The starting design was an 88-residue minibinder that sat against the flagellar secretion chaperone FliS from Gallaecimonas, mainly through its third helix.

Target sequence: MRMNMKQYQGADRNARLLNANPHQVILMLMDGVLEKIAVAKGCLERNDIPGKSQAIDKAIGLISGLQGVLDTESAPEASKNFSAFYDVMTQGLIEASAGRDVEQLDHLIKLFLPLRDAWRDMPEAQKQEGLNLIQQKAASKSP

Starting design: MAKIKLTKKQALQLVRFFINILENAGIDAEELLRKLREIEEEIKNEDVGEDSYVEIDEELIKEGFKLFAKIMLANLRKRAKKEEEEEE

This is the structural model for those sequences.
């Protein structure tokens, strides 16, 4: 039976890219979030309200992409925690857009930037350690 | 020694977020968790409003997000492996 959900064409491409290069795809999404927030901030400074709204919608879409790559079935607690952080970002963006609040956009950048930096700067050895931590957690839940 | 300025509200959100990750991930990080709880209490007790700035050690924030990033990468690799198995 063929999949009929054509609205996921971009999601299918992202899922295949994640299988091949998950670190780079996640970095691209995180950089995109920061870029769109900066665009929205510039739009507000020019009183371009439609441009600000479009940039915020795009930032929220990119955050939805970050949420959508989480494995909620095999690691539900970790996925739940990641989703909670992304939800804080999404709620903050909605509030800043409604209030046309440049300062709140700056606060969201300050909140998100350390995550992007940590992801970008992760050395290969630490990437392997993340796998070991997940294996250790699975073993401790084994009786 | 570097410090990052965040509003009190943002600082509490971030510190509580790290505490939640460590408690729920089952990672043996008692020293970091203890320090995060101490910092949470210090921030709560600052005699300033929620929109006023407080300072947090930059290294603590980096350390917390490094752990977050490691766990997120491992989660993504599990998802990728699961999708390969389901495509048979």

Along that helix, binder Phe65, Phe68, Met72 and Leu76 covered a largely hydrophobic surface that included target Phe82, Phe85, Leu115 and Trp119. From the first helix, binder Leu14 and Phe17 met target Leu111 and Phe85. All structures and binding outcomes described here came from computation, not experiment. Each trial altered the template, meaning the best design up to that point.

Trial 1, p.Lys70Leu, replaced a third-helix lysine that touched target Gln126 and formed a salt bridge with Glu129. The prediction flagged a possible lack of effect on affinity. The leucine rested on target Met122, so a hydrophobic contact may have offset the lost charge pair.

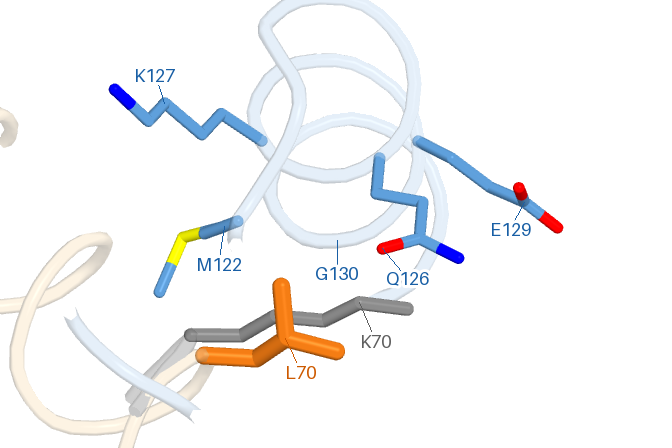
The p.Lys70Leu site, with the old side chain gray, the new one orange, and target residues including Met122, Gln126 and Glu129 blue. Dashes in these pictures mark polar contacts in a single prediction; the text follows the consensus of the predictions, so the two can differ.

Trial 2, p.Ile27Ala, shortened a loop residue that lay against target Leu133. The variant showed essentially unchanged predicted binding. Alanine made no lasting contact, suggesting that this loop contact contributed little.

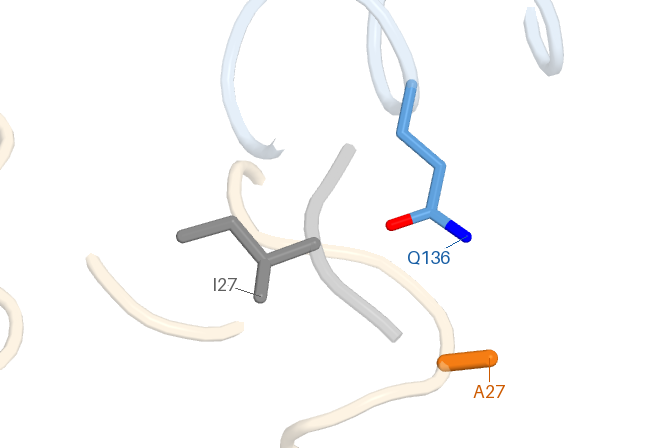
The p.Ile27Ala site near target Gln136, with the old binder overlaid on the new pose.

Trial 3, p.Phe65Asn/p.Lys70Leu, repeated the lysine substitution and removed a ring that touched target Phe85, Pro114 and Leu115. It seemed to leave predicted affinity lower. The variant could not be placed reliably. Since p.Lys70Leu alone had been neutral, Asn65 was the likelier cause, perhaps being too short to fill the site.

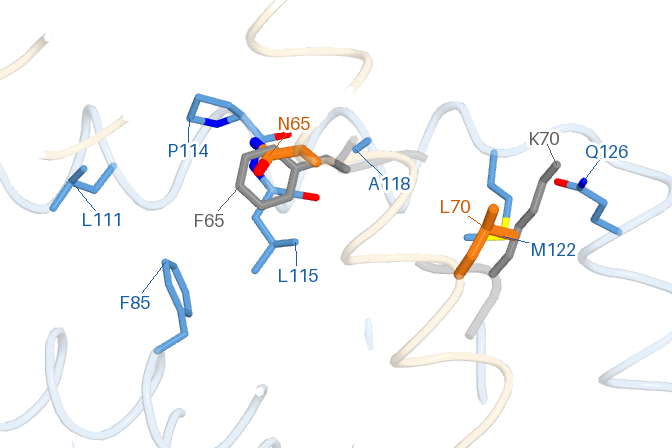
The p.Phe65Asn/p.Lys70Leu sites with target Phe85, Pro114, Leu115 and Met122.

Trial 4, p.Tyr53Thr/p.Leu73Lys, changed a second-strand tyrosine that grazed target Glu103 and His107, and a third-helix leucine that met target Trp119, Met122 and Lys127. The variant was expected to bind less tightly than the template. Its placement was uncertain. A charge beside tryptophan and methionine could have been costly, but neither substitution was tested alone.

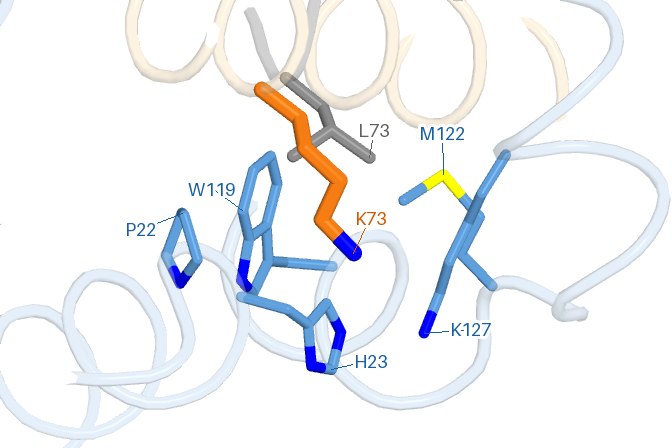
The p.Leu73Lys site with target Trp119, Met122 and Lys127.

Trial 5, p.Lys70Phe/p.Ala74Leu, replaced the lysine paired with target Glu129 and, one turn along, an alanine touching target Gly130 and Ile134. The computed flag was a possible absence of change in affinity. Phenylalanine only brushed target Met122 and Gln126, and leucine found no stable partner, so the original contacts appeared dispensable.

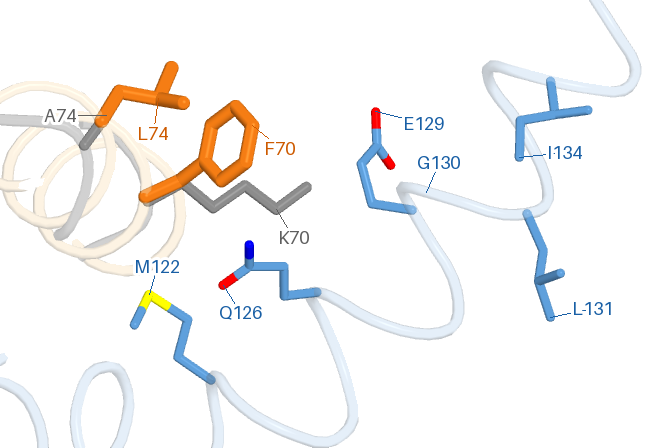
The p.Lys70Phe/p.Ala74Leu sites with target Met122, Gln126, Glu129 and Ile134.

Trial 6, p.Leu76Asn/p.Arg79Trp, fell late in the third helix. The leucine had contacted target Ile26, Val69 and Trp119, while the arginine had hydrogen-bonded to the backbone of target Gly68 and Leu70. The variant showed reduced binding in the prediction. No dependable pose emerged. Putting a polar amide in a hydrophobic site was one plausible cost and tryptophan's bulk another.

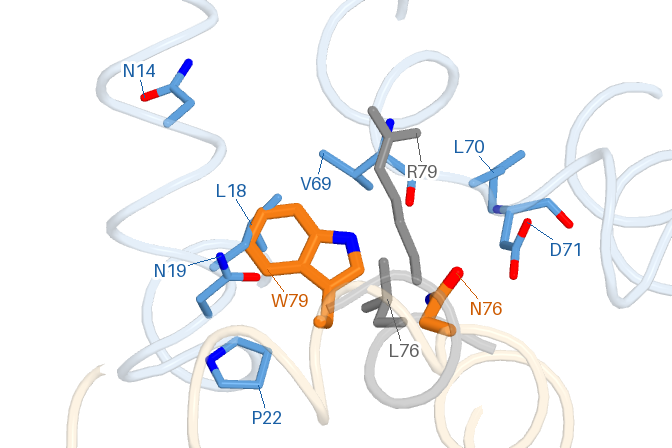
The p.Leu76Asn/p.Arg79Trp variant overlaid on the earlier pose, with target Pro22, Val69, Leu70 and Asp71.

Trial 7, p.Arg79Glu, reversed the charge of that arginine, which also lay against target Val69 and Asp71. This seemed to leave modelled affinity where it was. The pose was unresolved, so contacts could not explain the tolerance.

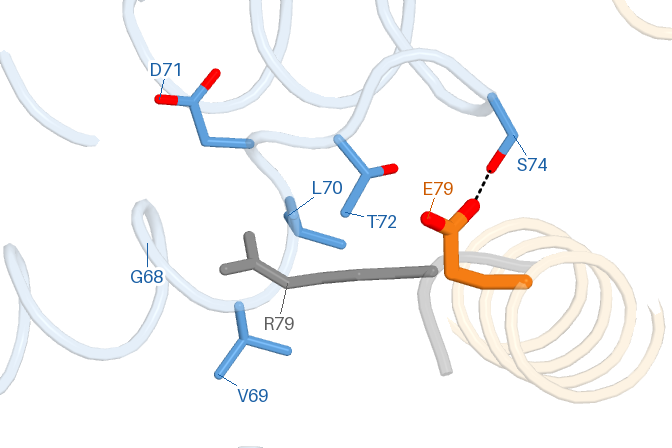
The p.Arg79Glu site with target Gly68, Val69, Leu70 and Asp71.

Trial 8, p.Lys82Pro, removed a lysine that formed a salt bridge with target Glu73. The variant was expected to bind about as well as the template. Proline held no target contact, while binder Ile21 gained one with target Phe82, and binder Met72 with target Tyr86. Proline usually disrupts helices, but may have mattered little so near the chain's end.

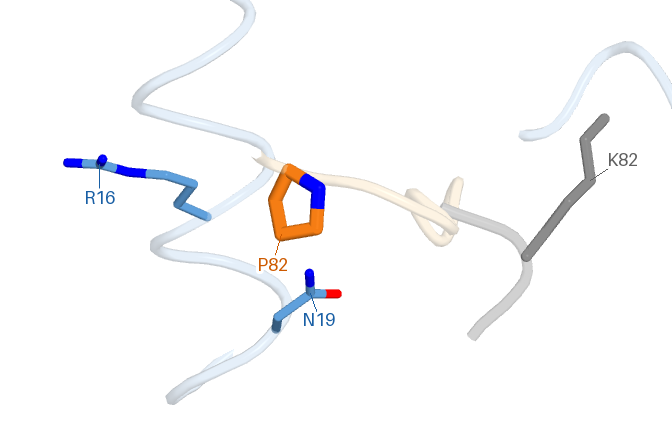
The p.Lys82Pro site near target Arg16 and Asn19, with the old binder overlaid on the new pose.

Trial 9, p.Phe65Ile, exchanged the ring lying against target Phe85, Pro114 and Leu115 for a branched aliphatic side chain. The prediction flagged a possible affinity loss. There was no trustworthy pose to inspect. Hydrophobicity alone was apparently insufficient here, and isoleucine, like asparagine, may have lacked reach.

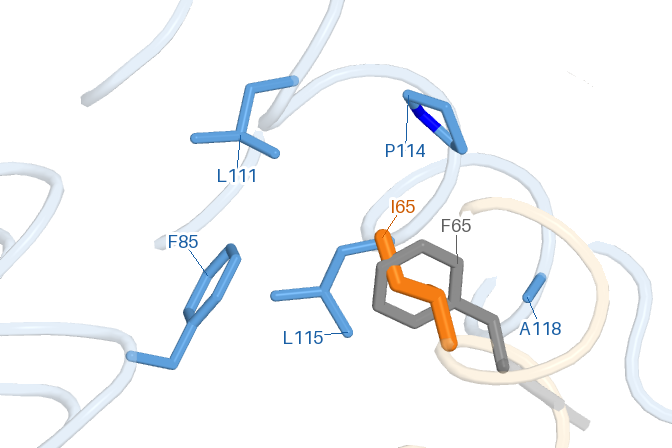
The p.Phe65Ile site with target Phe85, Pro114 and Leu115.

Trial 10, p.Arg77Ala/p.Lys78Arg, changed third-helix neighbours: the arginine touched target Leu131, and the lysine skimmed target Asp71 and Ser74. The variant showed about the same computed binding. Binder Ala77 now met target Ile134, and binder Arg78 met target Ser74, probably an even trade of peripheral contacts.

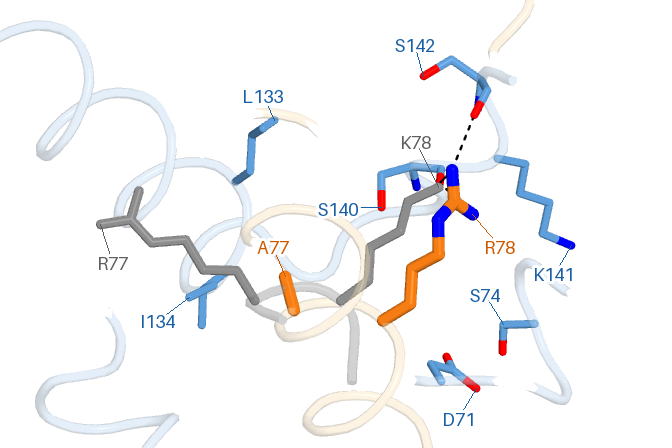
The p.Arg77Ala/p.Lys78Arg sites with target Asp71, Ser74 and Ile134.

Trial 11, p.Gln13Val/p.Lys70Tyr, replaced a first-helix glutamine in faint contact with target Val88, along with the lysine beside target Gln126 and Glu129. Predicted affinity seemed to stay where it was. With no reliable pose, contacts offered no explanation. The starting design was still the template.

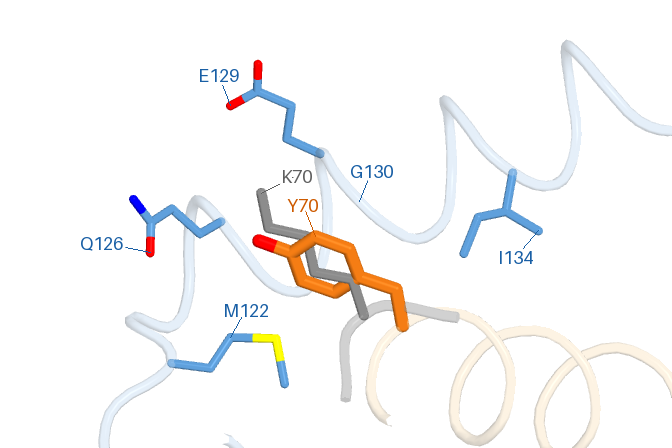
The p.Lys70Tyr site with target Met122, Gln126 and Glu129.

Trial 12, p.Phe65Gln, put a flexible amide in place of the ring contacting target Phe85, Pro114 and Leu115. The variant was expected to bind far more tightly than the template, and replaced it. Glutamine kept those contacts and added a hydrogen bond to the backbone of target Leu111. One methylene longer than asparagine, and able to form a side-chain hydrogen bond as isoleucine and phenylalanine cannot, it plausibly combined reach with a polar anchor.

The pose also shifted, which may have contributed. Binder Lys5 gained a backbone hydrogen bond with target His107, and binder Phe17 and Met72 reached target Ala84 and Met30, respectively. Third-helix contacts with target Gln126, Lys127 and Gly130 were lost.

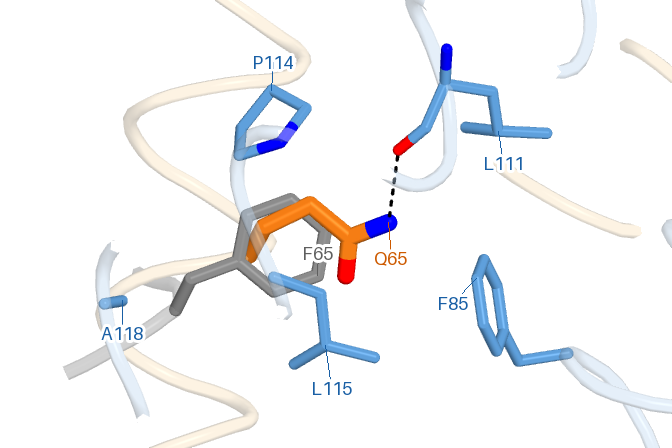
The p.Phe65Gln site with target Phe85, Leu111, Pro114 and Leu115.

Trial 13, p.Leu73Trp/p.Ala74Gln, changed a leucine resting on target Trp119 and Met122 and an alanine that now had no regular partner. The prediction flagged a possible affinity gain, and both substitutions joined Gln65 in the template. Tryptophan retained the leucine's contacts and extended to target His23 and Gln126, while binder Arg79 picked up target Ser74. Binder Gln74 made no persistent contact, so the broad indole ring was the likelier contributor, though no variant isolated it.

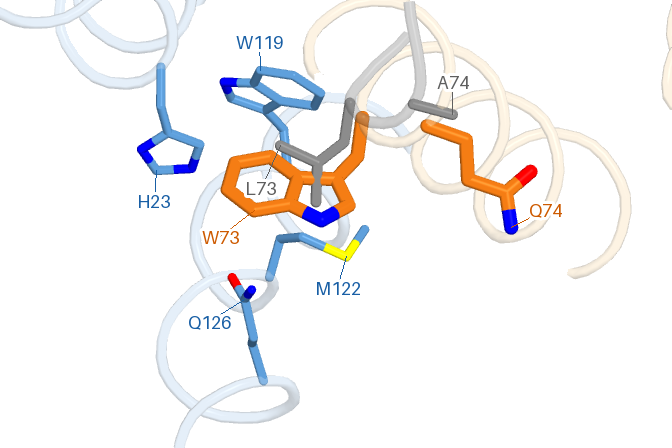
The p.Leu73Trp/p.Ala74Gln sites with target His23, Trp119, Met122 and Gln126.

Trial 14, p.Ile21Leu/p.Arg79Gln, altered a first-helix isoleucine touching target Asn81 and the arginine, which now hydrogen-bonded to the backbone of target Thr72 and formed a salt bridge with target Glu73. The variant showed little change in predicted binding. Leucine met target Phe82, and glutamine kept only packing against target Glu73, again suggesting that the arginine's polar bonds were not essential.

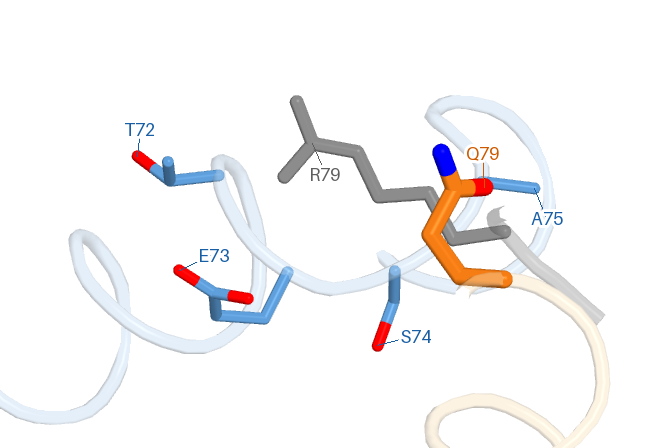
The p.Arg79Gln site with target Thr72, Glu73 and Ser74.

Trial 15, p.Lys78Arg, replaced a lysine that had no consistent target contact in this template. It seemed to leave computed affinity unchanged. Arginine preserved the charge and merely grazed target Ala75, probably too lightly to matter.

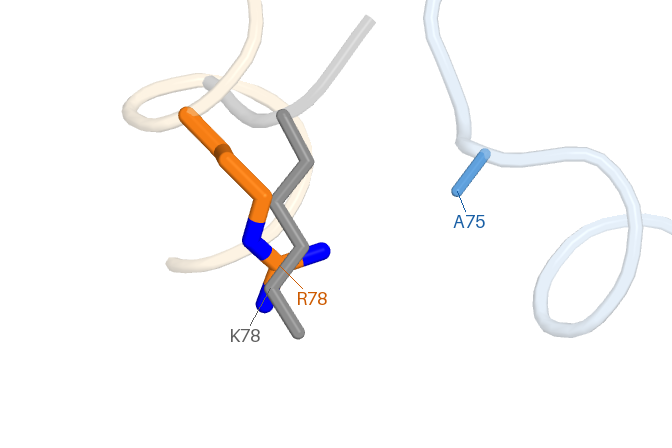
The p.Lys78Arg site with target Ala75.

Trial 16, p.Gly26Asp, added a charge at a loop position that did not engage the target. The variant was expected to bind as well as the template. Aspartate also stayed clear, presumably facing solvent.

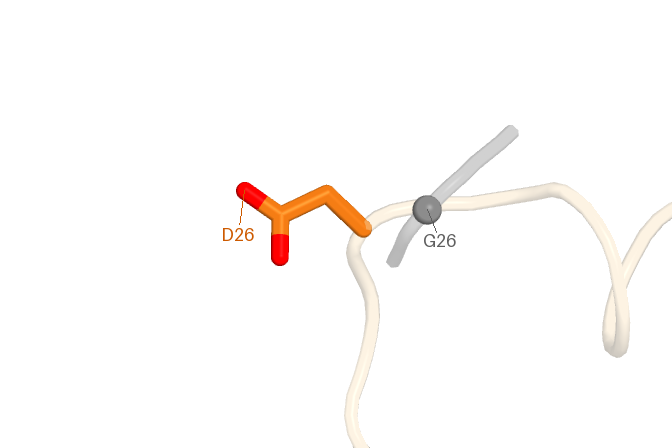
The p.Gly26Asp site, with no target residue near enough to draw.

Trial 17, p.Ile4Val/p.Lys78Arg, trimmed a first-strand isoleucine lying against target His107 and Lys110 and again replaced the unengaged lysine. The prediction flagged the pair as possibly neutral for affinity. Valine kept both contacts and arginine held none, so the smaller branched side chain appeared sufficient.

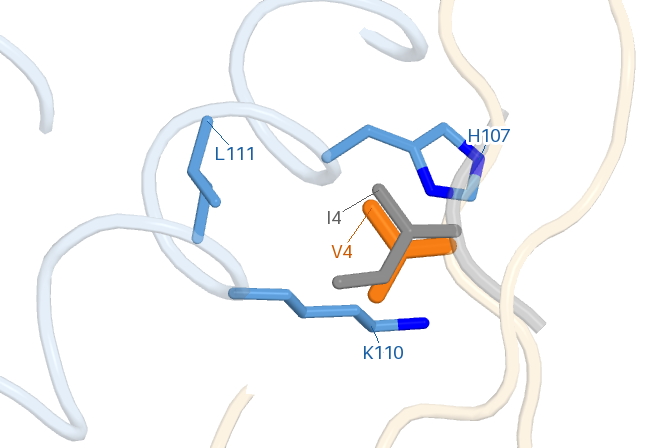
The p.Ile4Val site with target His107, Lys110 and Leu111.

The best design overall came from trial 13 and carried p.Phe65Gln/p.Leu73Trp/p.Ala74Gln. Its predicted binding was far better than that of the starting design, and its interface was modelled with confidence.

Final design: MAKIKLTKKQALQLVRFFINILENAGIDAEELLRKLREIEEEIKNEDVGEDSYVEIDEELIKEGQKLFAKIMWQNLRKRAKKEEEEEE

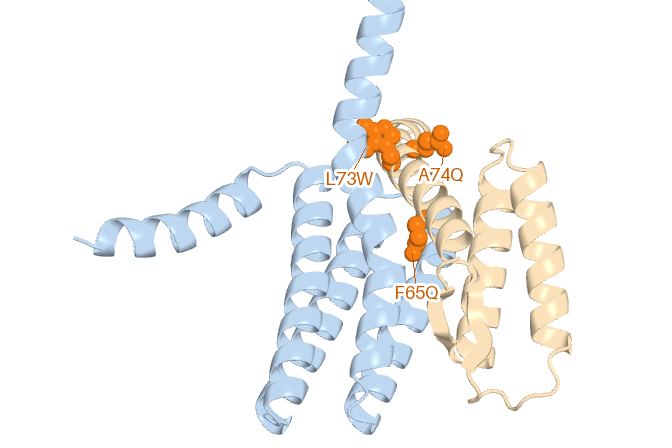
The final complex, with the target pale blue, the binder pale orange and the side chains of p.Phe65Gln/p.Leu73Trp/p.Ala74Gln as orange spheres.

The predictions favored a binder whose third helix laid hydrophobic side chains, notably Phe68, Met72 and Leu76, across target Phe82, Phe85, Leu115 and Trp119. Binder Leu14 and Phe17 extended that surface, and binder Lys5 and Tyr53 added polar bonds around target Gln104. Binder position 65 did best with glutamine, which could both pack and hydrogen-bond to the backbone of target Leu111. Position 73 appeared to suit a large aromatic, although tryptophan was tested only alongside Gln74.

The predictions disfavored isoleucine and probably asparagine at binder position 65. Less certainly, because the evidence came from paired substitutions, they argued against lysine at 73 with threonine at 53, and asparagine at 76 with tryptophan at 79. Binder positions 26, 27, 70, 77, 78 and 82 tolerated the substitutions tried but offered no predicted gain.